# Fitting a nanobody to the UPF0235 protein DRI91_05080

This site posed a mixed chemical problem. Leucines and valines on the target's helices offered a nonpolar surface, but charged side chains and exposed backbone lay close by, and covering polar groups without giving them partners is costly. The target was the UPF0235 protein DRI91_05080 from an Aquificota bacterium, and the binder was a 122-residue nanobody. All structures and outcomes here were computed, so they are plausible predictions that no experiment has checked.

Target sequence: MVSWYREGNRGTIIKVKVIPRSSKPGVQGVEGEYLKVRLKSPPVEGKANRELVEVLAKVLGVSKGQVEIIRGVKGRVKEVMLSGVRPEELEDLA

Starting nanobody: QVQLVESGGGLVQAGGSLRLSCAASGLTFDDYVMGWFRQAPGKEREFVAAITNLDKTRYADSVKGRFTISRDNSKNTQYLQMNSLKPEDTAVYYCAAKRGVLRLELFENGYWGQGTQVTVSS

This is the structural model for those sequences.
């Protein structure tokens, strides 16, 4: 099984699936190879990407500067770099 | 302003049980990871247990199987059920709360209670 996260050169890369237009933004949980994240915004435009960074920073307890969308800027499936986060720190999310 | 208040500490004989409570004001537990730490005289404060807002738990190895953390968000309260207590469990127990699910054993920038004494006699 492919994990929803992998070690990257600057930290840990996570695979995220966005669930748009949600009344209750936040992390839904891990499903298969993705961390599912609810956002209020539609899945297009830079607004949704900014909301994703804010939600991830809040839920994970890291600064927004540590959260960077590195792939899938358009669309619901994204790869996100978590700078300074070790892979073992993510084991409690599942 | 945020305030965490522990209760339920006291003196108990080895093998006994205690249930600690931590009530919060000024925050709503829904977005917080809740935890318990303890500090024995002359020792560093150590992690005991944590529970996330998704009800995932983590325990220190020394308490696994004996302690159970739980939360009741409707009462804005978390609990630590401590069974099979040993003299080594004697410490001041602190309630803590933080945002963020990473590093569940670290609450450095979180909110802290003033502590409740637990004493386990032989």
């Amino acid at each position: 099984m492919v994990s929803w996260y992998r070690e990257g050169n600057r930290g840990t890369i996570i695979k995220v699936k966005v669930i748009p237009r949600s009344s209750k933004p936040g992390v839904q949980g891990v499903e298969g190879e993705y961390l599912k994240v609810r956002l209020k915004s539609p899945p297009v435009e830079g607004k949704a990407n900014r909301e994703l960074v804010e939600v991830l920073a809040k839920v994970l307890g890291v600064s927004k500067g540590q959260v960077e969308i590195i792939r899938g800027v358009k669309g619901r499936v994204k790869e996100v770099m978590l700078s300074g986060v070790r892979p073992e720190e993510l084991e409690d999310l599942a | 302003q945020v305030q965490l208040v522990e209760s339920g500490g006291g003196l108990v004989q080895a093998g006994g049980s205690l249930r600690l409570s931590c009530a919060a004001s000024g925050l709503t537990f829904d977005d917080y990871v809740m935890g318990w730490f303890r500090q024995a005289p002359g020792k560093e404060r150590e992690f005991v247990a944590a529970i996330t807002n998704l009800d995932k738990t983590r325990y220190a190895d020394s308490v696994k199987g004996r302690f159970t953390i739980s939360r009741d968000n409707s009462k804005n309260t978390q609990y630590l059920q401590m069974n099979s207590l040993k003299p080594e469990d004697t410490a001041v127990y602190y309630c803590a709360a933080k945002r963020g699910v990473l590093r569940l054993e670290l609450f450095e920038n979180g909110y802290w209670g003033q502590g409740t004494q637990v004493t386990v006699s032989s």

Numbering is sequential along each chain and follows no antibody scheme. At the start, the nanobody's CDR3 made most of the contacts. V101 and L102 hydrogen-bonded, backbone to backbone, with target V59 and L60, and both packed against L60. Nanobody D31, R58 and R103 formed salt bridges with target K58, D92 and E89, respectively. Each design was compared with the parent sequence, meaning the best one up to that point.

## D31->V/R58->M

D31->V/R58->M was predicted to bind worse. Nanobody D31 in CDR1 and R58 in CDR2 had paired with target K58 and D92, and neither nonpolar replacement could form a salt bridge. The design had no reliable pose, and the cost could not be divided between the mutations.

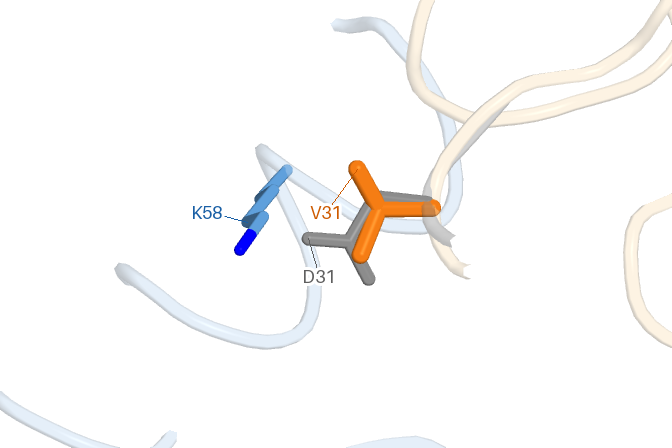
D31->V near target K58, with the variant laid onto the earlier pose, the old side chain gray, the new one orange and target residues blue. The close-ups each come from a single predicted structure, whose polar contacts are dashed; the discussion ignores those that don't recur across predictions.

## R58->L/L104->I

The calculation disfavored R58->L/L104->I. Both nanobody positions had faced target D92, R58 through its charge and L104, in CDR3, through packing. Leucine removed the charge and isoleucine moved a branch nearer the backbone, but with no dependable pose, either could have been responsible.

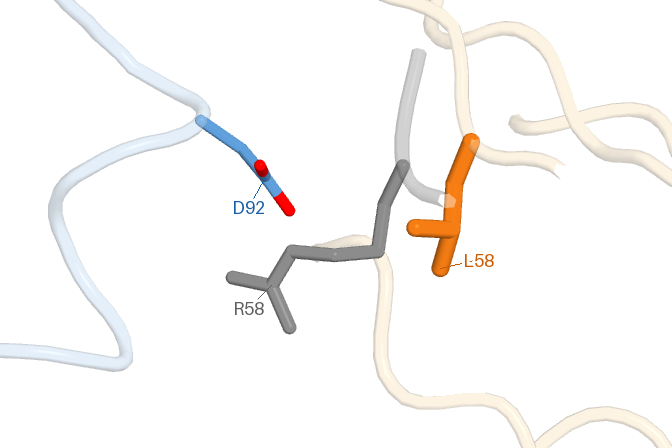
R58->L beside target D92.

## R103->G/E108->G

R103->G/E108->G, in CDR3, was expected to hurt. Nanobody R103 had reached target E89 and the backbone of G84, whereas E108 had no persistent contact. The binder's placement became uncertain, perhaps because the arginine was gone or because the glycines loosened the loop.

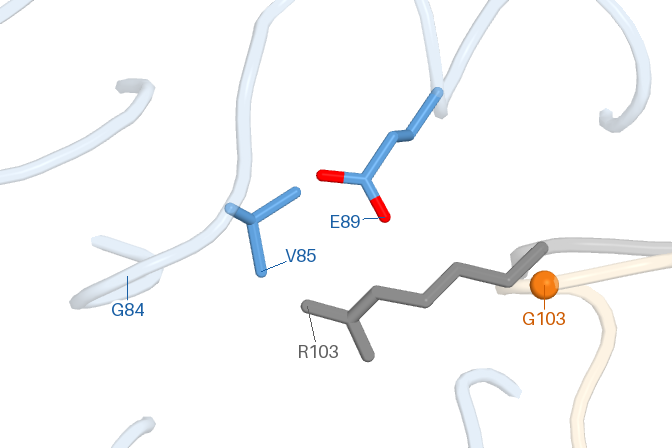
R103->G with target G84, V85 and E89.

## R58->K

R58->K left predicted binding about the same. Lysine kept the salt bridge to target D92, suggesting that either positive side chain could serve in this pose. The parent sequence retained arginine.

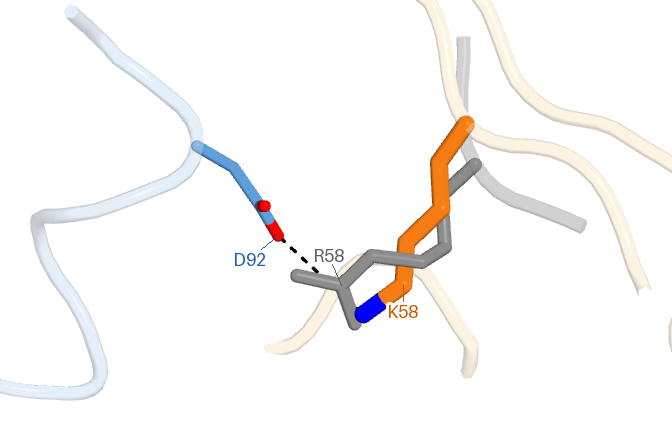
R58->K opposite target D92.

## L102->N/R103->K

L102->N/R103->K gave a poorer predicted binder. Nanobody L102 had nestled against target L60, V85 and E89, a largely nonpolar setting for an asparagine. Lysine preserved the charge of R103 but offered fewer hydrogen-bond donors. No clear pose emerged to test either explanation.

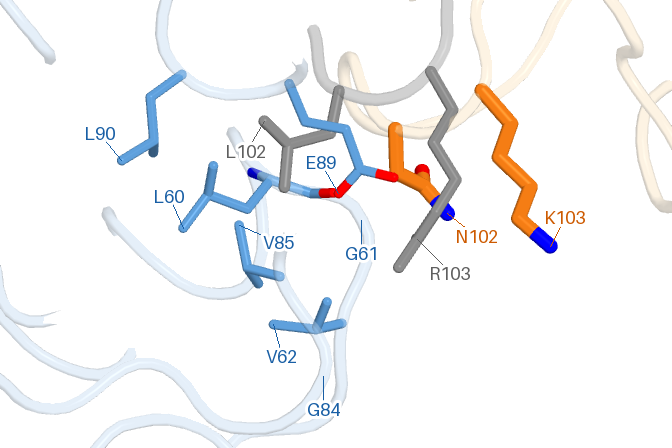
L102->N/R103->K among target L60, G61, V62, G84, V85, E89 and L90.

## R58->Q/L104->T

R58->Q/L104->T was predicted to destabilize the complex. Glutamine could not replace the salt bridge to target D92, and threonine had less surface than leucine to lay against that residue. The model could not place this design reliably. Every neutral replacement of nanobody R58 had fared worse, though always alongside another mutation.

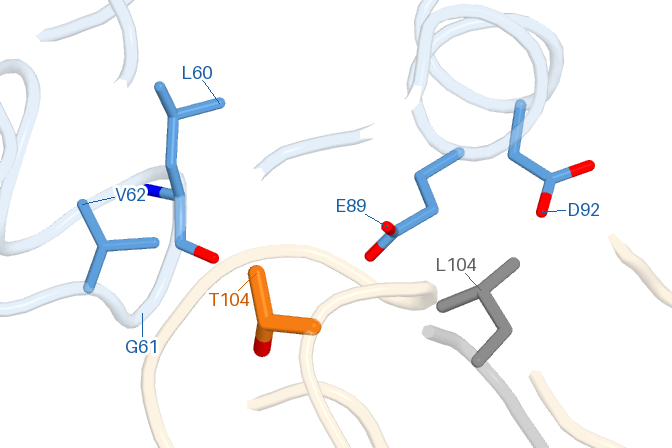
L104->T near target L60, G61, V62, E89 and D92, with the variant laid onto the earlier pose.

## G100->D/L104->I

G100->D/L104->I was disfavored by the calculation. Nanobody G100, in CDR3, had only grazed target K58 through G61, where an aspartate might have been repelled by backbone carbonyls. However, the pose was uncertain, and isoleucine had also altered the side chain resting on target D92.

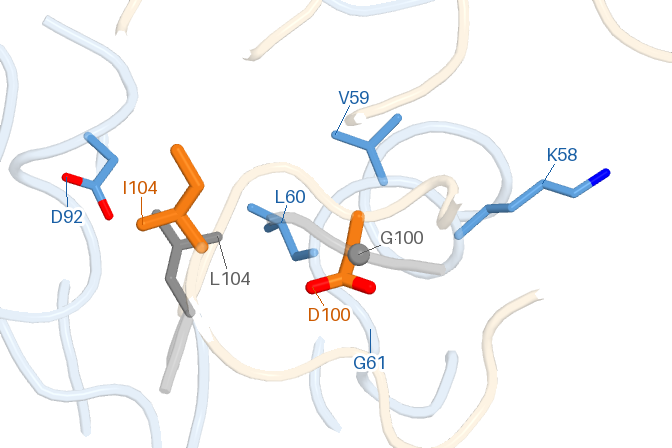
G100->D/L104->I with target K58, V59, L60, G61 and D92.

## V101->M/R103->L

V101->M/R103->L was predicted to bind worse, and it yielded no trustworthy pose. Nanobody V101 had packed between target L60 and L93, where the longer methionine may have fitted poorly. Leucine also lacked the groups with which R103 had engaged target G84 and E89.

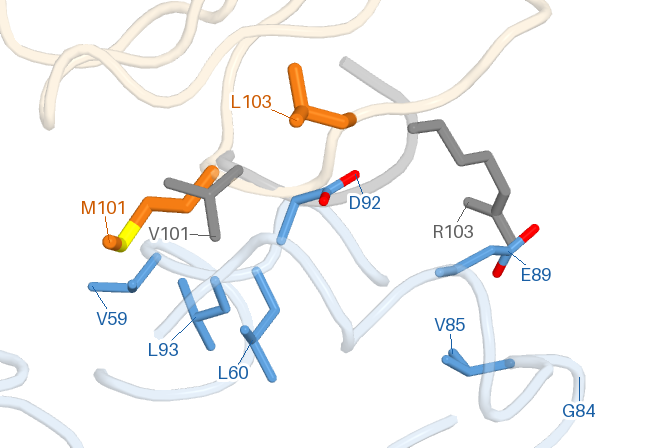
V101->M/R103->L with target V59, L60, G84, V85, E89, D92 and L93.

## N53->F

N53->F, in CDR2, was predicted to stabilize the complex. The asparagine had made no lasting contact, whereas phenylalanine packed against target V59. Covering that valine with an aromatic ring probably explained the gain. This design became the parent sequence.

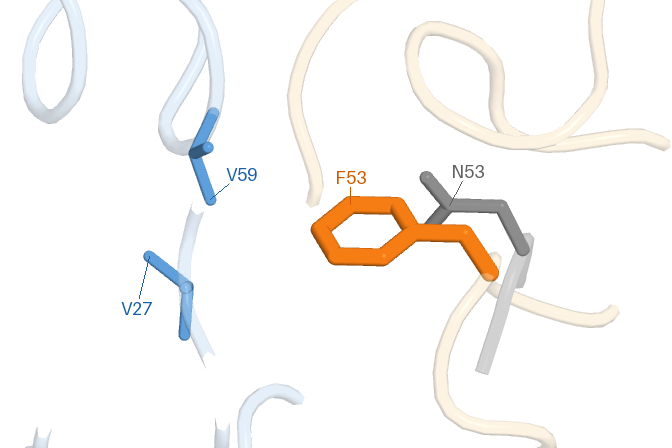
N53->F beside target V27 and V59.

## D30->Y/G100->T

D30->Y/G100->T was expected to hurt. Nanobody D30, in CDR1, had no regular partner, and G100 lay lightly against target K58 through G61. Both replacements added bulk, but without a reliable pose the contacts offered no explanation.

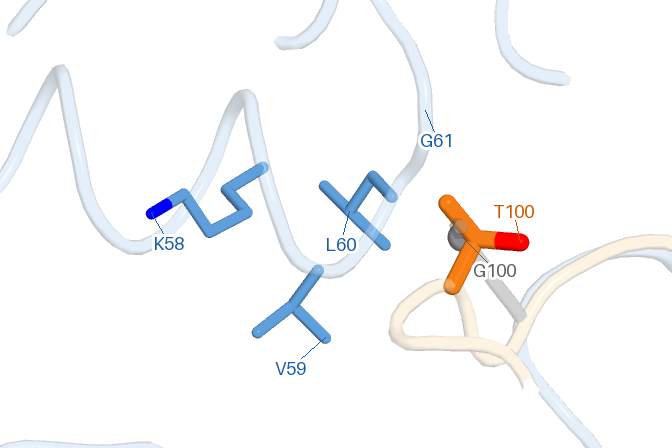
G100->T alongside target K58, V59, L60 and G61.

## D30->Y/L102->R

D30->Y/L102->R made a poorer predicted binder. The tyrosine, like the aspartate before it, found no steady partner. R102 packed against target L60, V62 and E89 and formed a salt bridge with E89, but lacked leucine's V85 contact and backbone hydrogen bond to L60. Nanobody R103 lost its own bridge to E89, and V101 no longer packed on L60, so the new charge pair seemed to displace existing interactions.

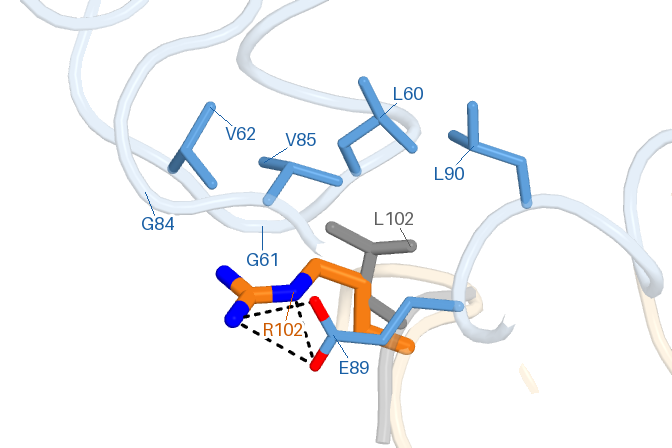
L102->R among target L60, G61, V62, G84, V85, E89 and L90.

## L102->R

L102->R alone was also predicted to bind worse. Arginine again paired with target E89, while the backbone bond to L60, the V85 contact and the packing of nanobody V101 on L60 disappeared. Nanobody L54 gained a contact with target V27. In this parent sequence, the salt bridge apparently did not repay the disturbance to CDR3.

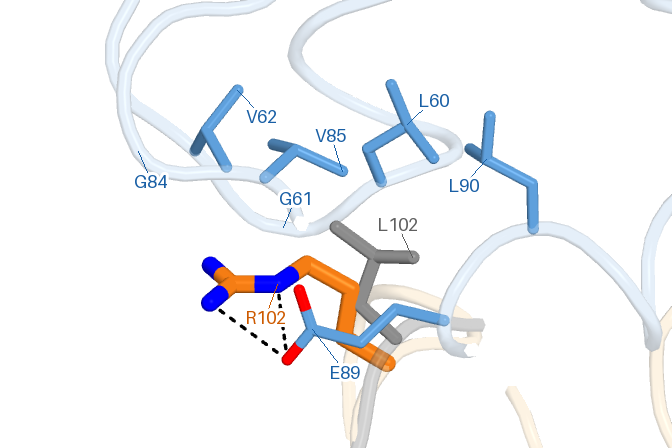
The single mutation L102->R with target L60, G61, V62, G84, V85, E89 and L90.

## D30->Y/D31->Q

D30->Y/D31->Q was predicted to bind far better. Nanobody D30 had been unengaged, and D31 by now only brushed target K58. Y30 packed on target K24 and P25 and hydrogen-bonded to their backbone and to Q28. Q31 lay against target G26 and V27, bonding to the V27 backbone. Unlike aspartate, both side chains could donate hydrogen bonds, which probably suited this loop and strand.

CDR2 gained contacts too, with T52 on target D92, F53 on V27 and L54 on G29, while nanobody L102 let go of target L60 and V85. Tyrosine had appeared in disfavored designs with D31 intact, so the gain could be credited only to the pair. Both mutations entered the parent sequence.

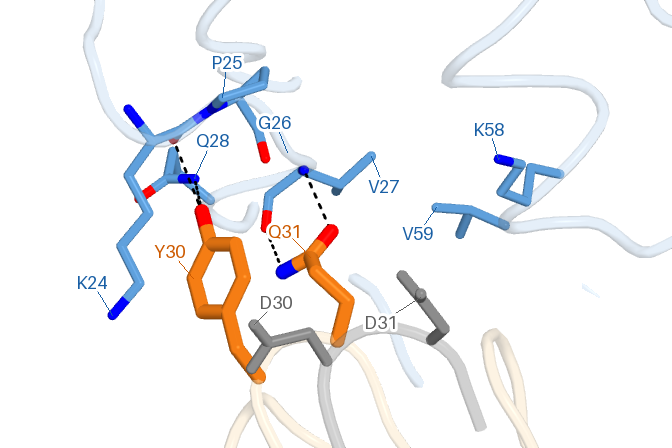
D30->Y/D31->Q with target K24 through Q28, K58 and V59.

## Y30->S/R58->K

The calculation strongly disfavored Y30->S/R58->K. Serine kept none of tyrosine's contacts with target K24, P25 and Q28, presumably for lack of reach. This time the lysine also missed target D92, although nanobody V101 came to pack there. The earlier tolerance of R58->K cast suspicion on the serine, but the lost salt bridge may have contributed.

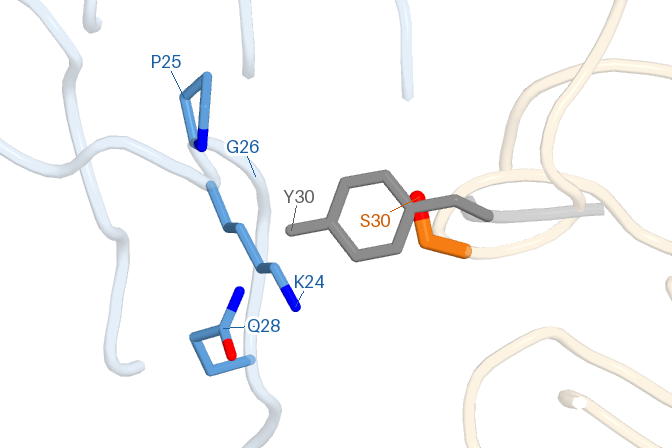
Y30->S near target K24, P25, G26 and Q28.

## L54->P

L54->P was predicted to destabilize the complex severely, leaving no credible pose. This CDR2 leucine had spanned target Q28 and G29 on the strand and L93 on a helix. Proline probably could not fill that space, and its constrained backbone may have distorted the loop.

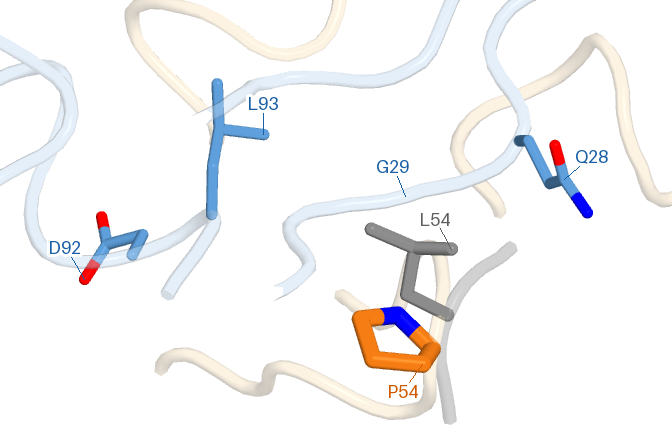
L54->P with target Q28, G29, D92 and L93.

## G100->T/L102->R

G100->T/L102->R gave a far better predicted binder and became the parent sequence. In the preceding parent, nanobody G100 had only skimmed target V59, and L102 had scarcely reached D92. Now T100 hydrogen-bonded to the backbone of target V59 and G61, while R102 packed on L60 and formed a salt bridge with E89. Nanobody L104 returned to target D92, and Q31 bonded to the P25 backbone. In exchange, Y30 lost its hydrogen bonds to K24 and Q28, and Q31 its packing on G26.

Both mutations had appeared in disfavored designs. The likely difference was context: L102 had already left its original seat, so arginine had little to displace. Neither mutation was tested alone in this background.

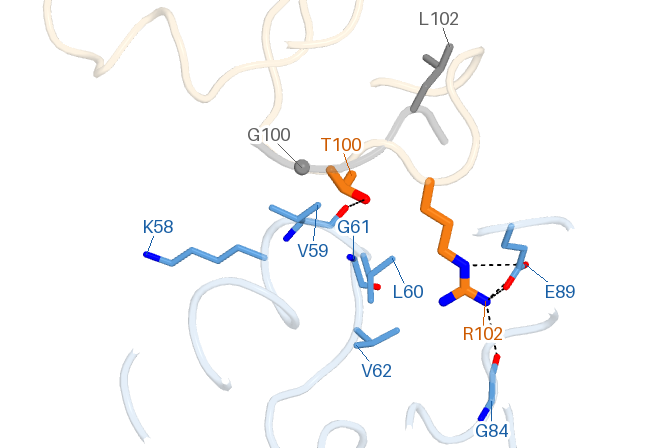
G100->T/L102->R with target K58 through V62, G84 and E89, with the old binder laid onto the new pose.

## The best design and what this target wants

The best design carried D30->Y/D31->Q/N53->F/G100->T/L102->R. It had a confidently modelled interface and was predicted to bind far better than the starting nanobody.

Final sequence: QVQLVESGGGLVQAGGSLRLSCAASGLTFYQYVMGWFRQAPGKEREFVAAITFLDKTRYADSVKGRFTISRDNSKNTQYLQMNSLKPEDTAVYYCAAKRTVRRLELFENGYWGQGTQVTVSS

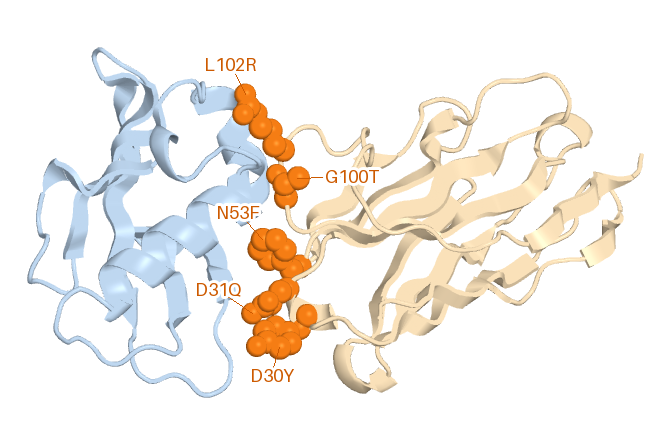
The final complex, with the target pale blue, the binder pale orange and side chains that differ from the start as orange spheres.

The predictions favored a nonpolar center, with nanobody F53, L54 and V101 together covering target V27, V59, L93 and the strand at Q28 and G29. Around it, they favored neutral hydrogen-bond donors facing exposed backbone: Y30 and Q31 at target P25, and T100 at target V59 and G61. At the acidic helix, they favored positive side chains, with nanobody R58 opposite target D92 and R102 opposite E89, and L104 packed against D92.

The calculation argued against proline at nanobody position 54 and, less cleanly, against shrinking Y30 or neutralizing R58. It also warned against carrying a verdict from one background to another: arginine at position 102 was favored only alongside T100, after CDR1 had engaged the target's strand.